# Mutational analysis of an antibody Fv designed against an amidohydrolase

The target is an amidohydrolase from Planctomycetota, and the sequence used may represent a single domain of it. The binding site is mostly helical, with hydrophobic and aromatic side chains flanked by basic and acidic ones. All structures and binding outcomes described here come from computation, not from experiment.

Target sequence: MVEANDVERRITEELAHAWMVRTFVKHSPEAEDFPELMQVVRTIFDCSRAIEAREGNPEAMVAMLKKKLSKLRRAAEQFREDAPKASTHTNFVQAVISLDACIASLGRLAEVEIANLADSMGSADATPS

Starting Fv: VH: EVQLVQSGAEVKKPGESLKISCKASGYTFTGHWIGWVRQMPGKGLEWMGIIYPGNSNTRYSPSFQGQVTISADKSISTAYLQWSSLKASDTAMYYCARLGLFYPAYAYWGQGTLVTVSS VL: DIQMTQSPSSLSASVGDRVTITCQASQDIRYELNWYQQKPGKAPKLLIYDVDDLETGVPSRFSGSGSGTDFTLTISSLQPEDIATYYCQQVYDTNHWTFGQGTKVEIK

Predicted structure:
Amino acid sequence: MVEANDVERRITEELAHAWMVRTFVKHSPEAEDFPELMQVVRTIFDCSRAIEAREGNPEAMVAMLKKKLSKLRRAAEQFREDAPKASTHTNFVQAVISLDACIASLGRLAEVEIANLADSMGSADATPS
Amino acid sequence: EVQLVQSGAEVKKPGESLKISCKASGYTFTGHWIGWVRQMPGKGLEWMGIIYPGNSNTRYSPSFQGQVTISADKSISTAYLQWSSLKASDTAMYYCARLGLFYPAYAYWGQGTLVTVSS
Amino acid sequence: DIQMTQSPSSLSASVGDRVTITCQASQDIRYELNWYQQKPGKAPKLLIYDVDDLETGVPSRFSGSGSGTDFTLTISSLQPEDIATYYCQQVYDTNHWTFGQGTKVEIK
Repeated sequence: MVEANDVERRITEELAHAWMVRTFVKHSPEAEDFPELMQVVRTIFDCSRAIEAREGNPEAMVAMLKKKLSKLRRAAEQFREDAPKASTHTNFVQAVISLDACIASLGRLAEVEIANLADSMGSADATPS
Repeated sequence: EVQLVQSGAEVKKPGESLKISCKASGYTFTGHWIGWVRQMPGKGLEWMGIIYPGNSNTRYSPSFQGQVTISADKSISTAYLQWSSLKASDTAMYYCARLGLFYPAYAYWGQGTLVTVSS
Repeated sequence: DIQMTQSPSSLSASVGDRVTITCQASQDIRYELNWYQQKPGKAPKLLIYDVDDLETGVPSRFSGSGSGTDFTLTISSLQPEDIATYYCQQVYDTNHWTFGQGTKVEIK
């Protein structure tokens, strides 16, 4: 069980790491010659924007993360396939490792139960759906 | 949902003071940069400056340094733009806007506050 | 200070036309340029971040390109709802962000 503020902070931190990867890829010379790299760049932007828009509402933020997680995973998988085709530079190897780690952490955070929020919203009445 | 709600239109005379507000909701106020943009009638957008409410770090455009004060009150999640002595040339629409968390762009905008300064 | 010069100042085009707006920086700003759309009577809204990243909800007919000093906003097929003034903004100078003077787009 995780505190509401803590889960939001952790999601934000992992998205910041993923953002650094997208920035590196977007402005790499390889992206000019191998435009398929731009798919992961766009997916991280769109997903980060959608999740950030729920800041201040940890339950909504987790719900949006759950909704976007399959897109993020597919983008990371595609990037893992594309990166070695686009570059032999070890920075791309590190980018793949870094993004995979971020997505794995986001996956664990998407499964966190926010029981504190459910309790704080009047679960004491014991009138579930 | 992020919302920036600005105070209402103002009609003032030259020399009067004024403080207009931008009330933020739907996010952690102290964790995001919020700025002010001027638009004179029929003219383009002008960047005035920006504040980080968490520590009050403030940056001003050279054109506005010393002309206005940008501030924030963390206890009520509100940013302010303030003049000590208005001029007729201060007649404009004033917008507050918040940066995106990861990127330097104004992702959210207030509705604007029209300030009219005339004798 | 970094000056941003947009061209043209205004234009008129038909629905379906390709529209191109340019923005020139007085010095190299790399790729640190945003585009905003302001419809009549409304607050501006972010259209494109960092040269070519479309904001959420922006139609795919909008695109951006460029680097260094020369940047372009393109509307591939102009629609009636695209009537607006478009502004570029440099964010390279962290002490003084500047906007272009704007380009007003109208339908013939």

Numbering is sequential along each chain and follows no antibody scheme. Binder residues are labelled VH or VL, and unlabelled residues belong to the target. Each round mutates the best design so far and is compared with it.

## Round 1: VH Ala107Asp

The VH Ala107Asp variant is predicted to bind the target worse than the starting design. This CDR-H3 alanine makes no steady target contact, and the variant cannot be docked with confidence, so contacts do not explain the loss. The new carboxylate may sit poorly near Glu52 or disturb the loop. The alanine stays.

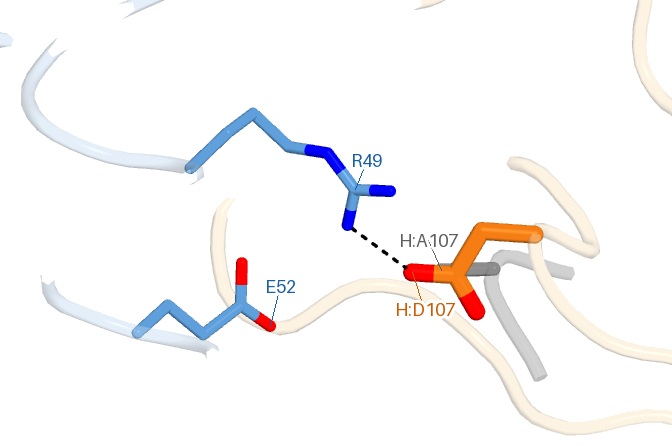
VH Ala107Asp with target Arg49 and Glu52; in the close-ups, the old side chain is gray, the new one orange and the target residues blue. Here and below, any dashes link polar atoms that lie close in one sampled model; the text follows the consensus of the predictions, so the two can differ.

## Round 2: VH Thr28His

The predicted consequence of VH Thr28His is strengthened binding. The threonine, in CDR-H1, only grazes Glu55. Histidine hydrogen-bonds to Glu8, packs against Glu8, Glu55 and Gly56, and forms a backbone hydrogen bond with Glu55. A longer side chain that can donate hydrogen bonds plausibly suits this acidic edge of the site. The mutation is carried forward.

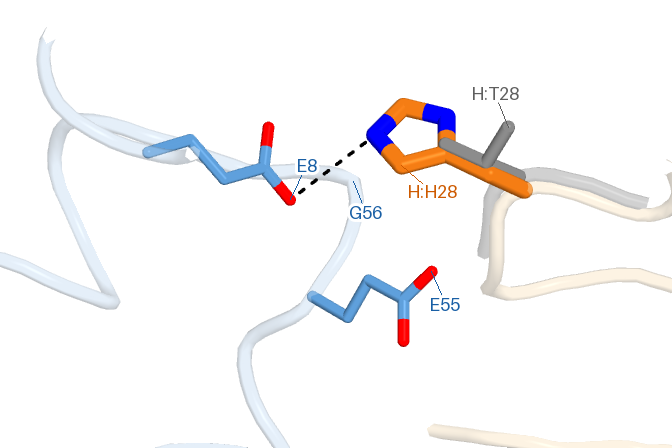
VH Thr28His with target Glu8, Glu55 and Gly56.

## Round 3: VH His32Tyr

VH His32Tyr renders the modelled binder less sticky toward the target. Both histidine and tyrosine at this CDR-H1 position hydrogen-bond to Glu55 and pack against it, but in the variant VH His28 no longer packs on Glu8. The larger ring may shift the loop in this background, costing a neighboring contact while adding none of its own. The mutation is not kept.

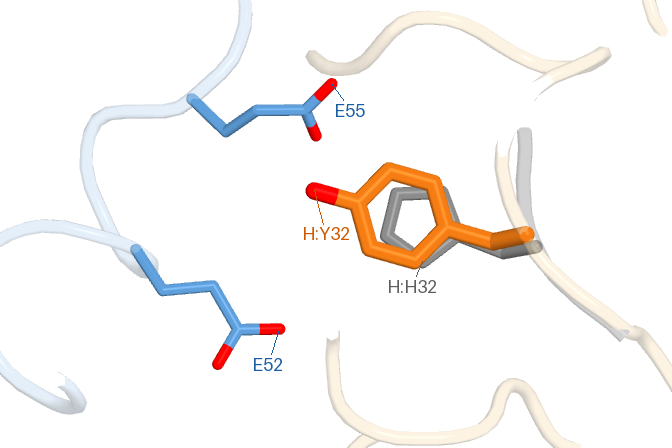
VH His32Tyr with target Glu52 and Glu55.

## Round 4: VL Asp53Tyr

Carrying VL Asp53Tyr, the modelled complex appears far less stable than that of the best design so far. The CDR-L2 aspartate forms salt bridges with Arg22 and Lys26 and packs on Lys26 and Phe45. The variant has no reliable binding geometry, leaving its contacts unknown. Tyrosine cannot pair with these positive charges, which probably explains the loss, and the aspartate is retained.

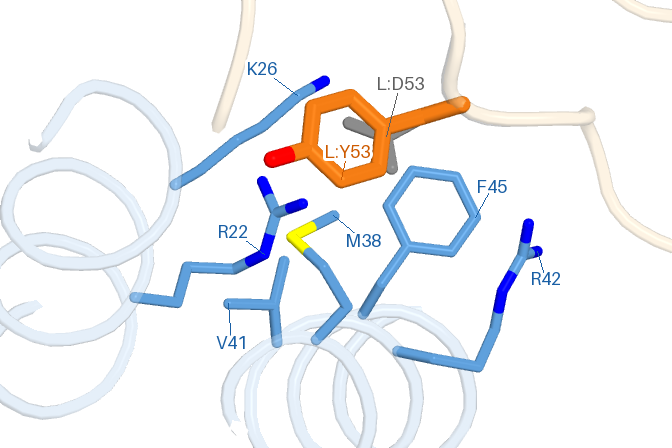
VL Asp53Tyr, superimposed on the earlier design's pose, with target residues including Arg22, Lys26 and Phe45.

## Round 5: VH Tyr27Leu/VH Gly100Pro/VL Asp52Gly

Together, VH Tyr27Leu/VH Gly100Pro/VL Asp52Gly sharply reduce predicted affinity. In CDR-H1, VH Leu27 packs on Glu55, which the tyrosine only brushed, and VH Arg98 gains a salt bridge to the same residue. In CDR-H3, VH Pro100 is as marginal a contact for Glu52 as the glycine was. In CDR-L2, VL Gly52 gives up the aspartate's salt bridge to Lys26.

The lost charge pair and a proline-constrained CDR-H3 are both plausible causes, but this variant cannot separate them. None of the mutations is kept.

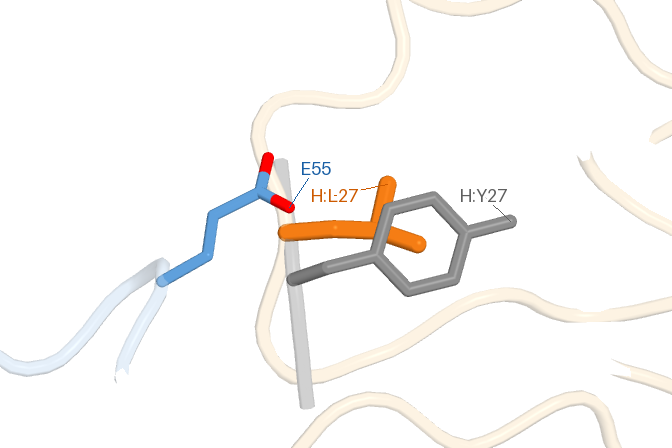
VH Tyr27Leu with target Glu55.

## Round 6: VH Phe102Ile

The VH Phe102Ile variant is expected to bind much worse. The CDR-H3 phenylalanine packs against Leu15, Ala16, Trp19 and Ser48, and its backbone hydrogen-bonds to Trp19. No confident complex is obtained with isoleucine. Hydrophobicity alone seems insufficient here, perhaps because a shorter, branched side chain cannot fill the space occupied by the flat ring. The phenylalanine remains.

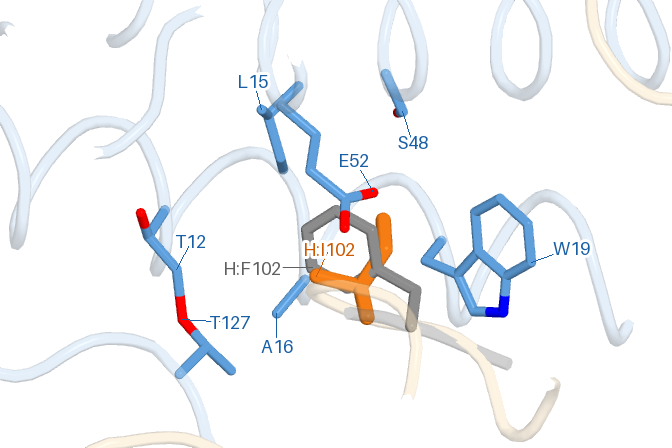
VH Phe102Ile with target residues including Leu15, Ala16, Trp19 and Ser48.

## Round 7: VH Tyr103Phe/VL Asp50Val/VL Leu54Val

The computed consequence of VH Tyr103Phe/VL Asp50Val/VL Leu54Val is greatly weakened binding. In CDR-H3, VH Phe103 keeps the tyrosine's packing on Trp19 and adds packing on Arg49. In CDR-L2, VL Val50 preserves the backbone hydrogen bond to Lys26 but loses the salt bridge to it and the hydrogen bond to His27. VL Val54 lacks the leucine's backbone hydrogen bond to Arg42 and only skims Phe45. VH His28 also stops packing on Glu8.

The polar contacts lost from CDR-L2 are the likeliest explanation, although no mutation is tested alone. The set is discarded.

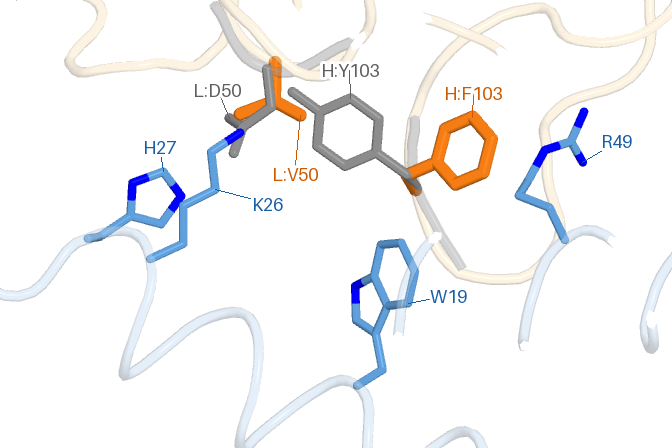
VH Tyr103Phe and VL Asp50Val with target Trp19, Lys26, His27 and Arg49.

## Round 8: VH His28Thr/VH His32Tyr/VH Tyr103Pro

VH His28Thr/VH His32Tyr/VH Tyr103Pro make the binder stickier toward the target in the prediction. CDR-H1 itself loses contact: the restored VH Thr28 has no steady partner, and VH Tyr32 trades the histidine's hydrogen bond and packing at Glu55 for glancing contact with Glu52 and Glu55. In CDR-H3, VH Pro103 packs on Phe45 as well as Trp19.

The surrounding interface also rearranges. The backbone hydrogen bond of VH Phe102 moves from Trp19 to Glu52, and VH Leu101 stops packing on Glu52. Glu55 gains packing from VH Val2 and a salt bridge from VH Arg98.

Proline may shape the loop to fit the aromatic patch, but the gain belongs to the combination. It includes a mutation that was unfavorable alone in round 3, which suggests that context matters. All three are carried forward.

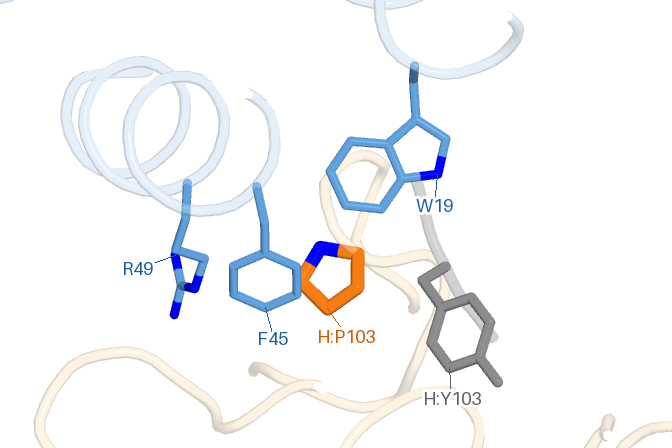
VH Tyr103Pro with target Trp19, Phe45 and Arg49.

## Round 9: VH Tyr32Phe/VH Gly100Pro/VH Pro103Val

With VH Tyr32Phe/VH Gly100Pro/VH Pro103Val, the predicted complex appears far less stable. VH Phe32 retains only a faint contact with Glu55. VH Pro100 packs on Arg49, whereas the glycine grazed Glu52, and VH Val103 keeps Trp19 but loses Phe45. Nearby, VH Phe102 loses its packing on Thr12 and its backbone hydrogen bond to Glu52, while VH Pro104 leaves Trp19.

These losses suggest that relocating a proline reshapes CDR-H3, though the individual effects are unresolved. The round 8 design stands.

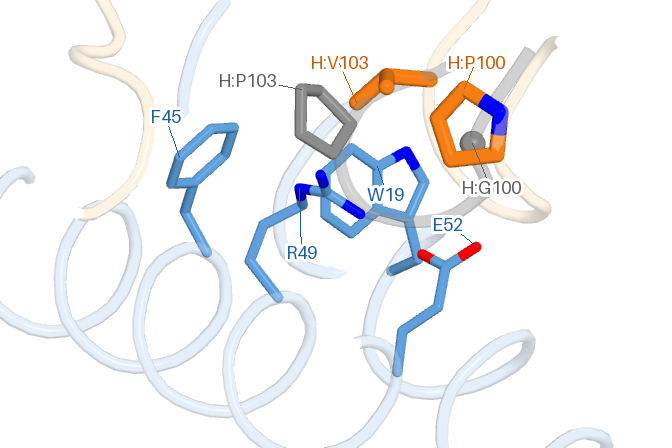
VH Pro103Val and VH Gly100Pro with target Trp19, Phe45, Arg49 and Glu52.

## Round 10: VL Asp53Pro

The VL Asp53Pro substitution greatly reduces predicted affinity. Proline still packs on Phe45, but the salt bridges to Arg22 and Lys26 disappear. So do the hydrogen bond from VL Asp50 to His27, the salt bridge from VH Arg98 to Glu52 and the packing of VH Phe102 on Thr12. Since both tyrosine and proline fare badly here, the missing negative charge is the simplest shared explanation. The aspartate is kept.

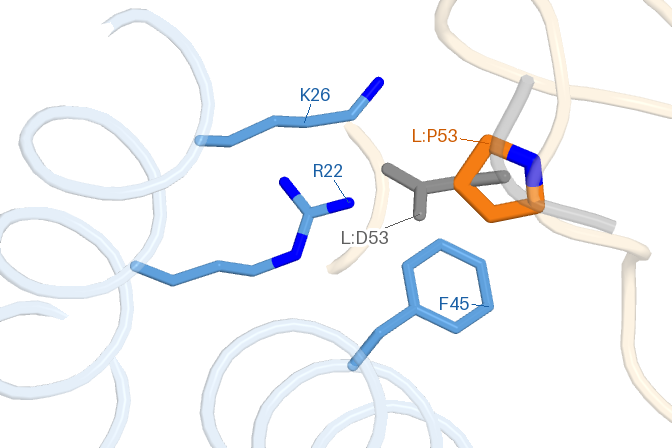
VL Asp53Pro with target Arg22, Lys26 and Phe45.

## Round 11: VL Trp97Met

The VL Trp97Met variant is predicted to bind the target better. Neither side chain at this CDR-L3 position makes steady target contact, and the contacts that change all involve VH. VH Thr28 gains side-chain and backbone hydrogen bonds with Glu55, and VH Tyr32 gains a hydrogen bond to Glu52. Meanwhile, VH Val2 leaves Glu55, and VH Arg98 loses its salt bridges to Glu52 and Glu55.

The smaller, flexible methionine may let the variable domains settle differently, but the contacts do not establish a mechanism. The mutation is carried forward.

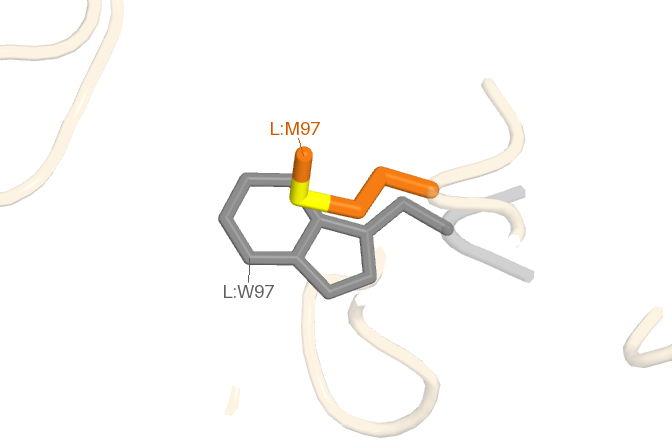
VL Trp97Met, with no target residue close enough to be drawn.

## Round 12: VH Pro104Leu

The modelled consequence of VH Pro104Leu is much weaker binding. The CDR-H3 proline packs on Trp19, whereas leucine makes no steady contact despite its greater size. The proline ring probably supplies both a packing surface and a backbone restraint that holds it against the tryptophan. The mutation is dropped.

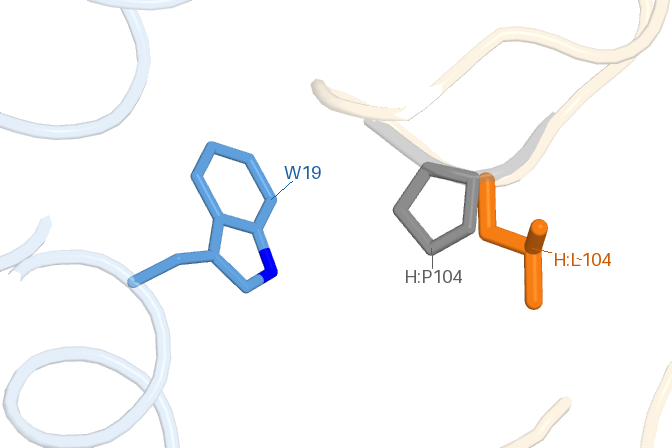
VH Pro104Leu with target Trp19.

## Round 13: VL Glu55Gln

VL Glu55Gln leaves the binder far less sticky toward the target, as computed. This CDR-L2 glutamate packs on Arg49 and forms a salt bridge with it. The glutamine variant cannot be placed confidently on the target. Because the two side chains are nearly identical in shape, the loss most likely reflects the missing charge. The glutamate is retained.

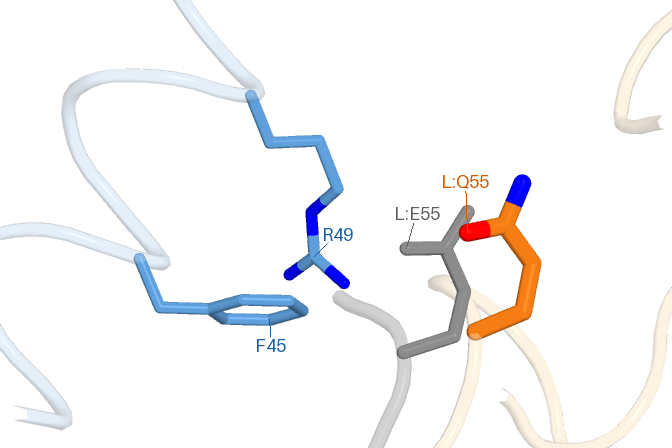
VL Glu55Gln with target Phe45 and Arg49.

## Round 14: VH Leu101Glu

Carrying VH Leu101Glu, the complex is predicted to be far less stable. The CDR-H3 leucine contacts Glu52 through a backbone hydrogen bond, and the variant yields no dependable pose. Glutamate could in principle make the same bond, but it would bring a negative charge close to Glu52 and Glu55, so repulsion is a reasonable inference. The leucine stays.

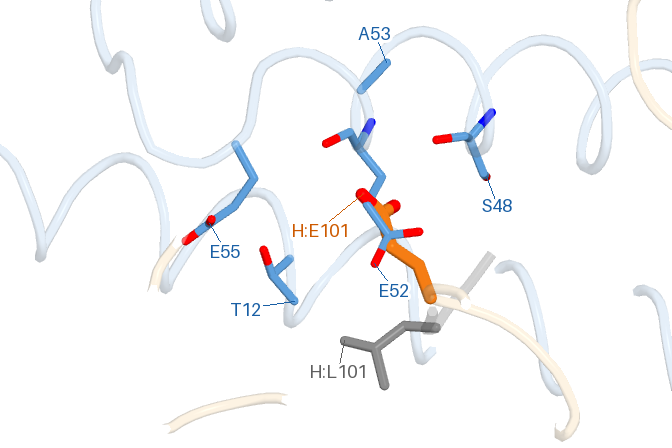
VH Leu101Glu, superimposed on the earlier design's pose, with target Thr12, Ser48, Glu52, Ala53 and Glu55.

## Final design

The best design overall comes from round 11 and differs from the start by VH His32Tyr/VH Tyr103Pro/VL Trp97Met. It is predicted to bind far better than the starting Fv, and its interface is modelled with confidence.

Final Fv: VH: EVQLVQSGAEVKKPGESLKISCKASGYTFTGYWIGWVRQMPGKGLEWMGIIYPGNSNTRYSPSFQGQVTISADKSISTAYLQWSSLKASDTAMYYCARLGLFPPAYAYWGQGTLVTVSS VL: DIQMTQSPSSLSASVGDRVTITCQASQDIRYELNWYQQKPGKAPKLLIYDVDDLETGVPSRFSGSGSGTDFTLTISSLQPEDIATYYCQQVYDTNHMTFGQGTKVEIK

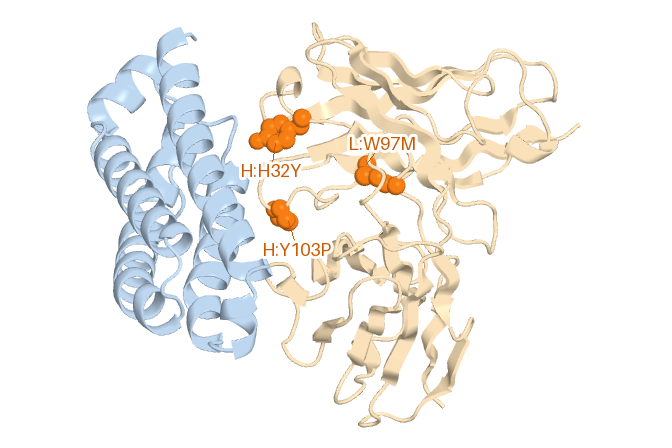
The whole final complex, with the target pale blue, the binder pale orange and the side chains that differ from the start shown as orange spheres.

## What the target wants from a binder

At the hydrophobic center, the predictions favor an aromatic ring at VH 102, packed against Thr12, Leu15, Ala16, Trp19, Ser48 and Glu52. Prolines at VH 103 and VH 104 cover Trp19, with the former also reaching Phe45, and framework VL Tyr49 packs on both.

Along the basic side, they favor an acidic CDR-L2. The clearest evidence is for VL Asp53, facing Arg22 and Lys26, and VL Glu55, facing Arg49. VL Asp50 and VL Asp52 also pair with Lys26, although they are changed only in combinations. At the acidic edge, hydrogen-bond donors such as VH Thr28 and VH Tyr32 suit Glu55 and Glu52, with the preferred residues depending on the surrounding sequence. Away from the target, methionine is favored over tryptophan at VL 97.

The predictions argue against neutralizing the CDR-L2 carboxylates, adding acidic residues at VH 101 or VH 107, and replacing VH Phe102 or VH Pro104 with a branched aliphatic residue. Proline at VH 100 also warrants caution, since both variants containing it fare much worse, although it is never tested alone.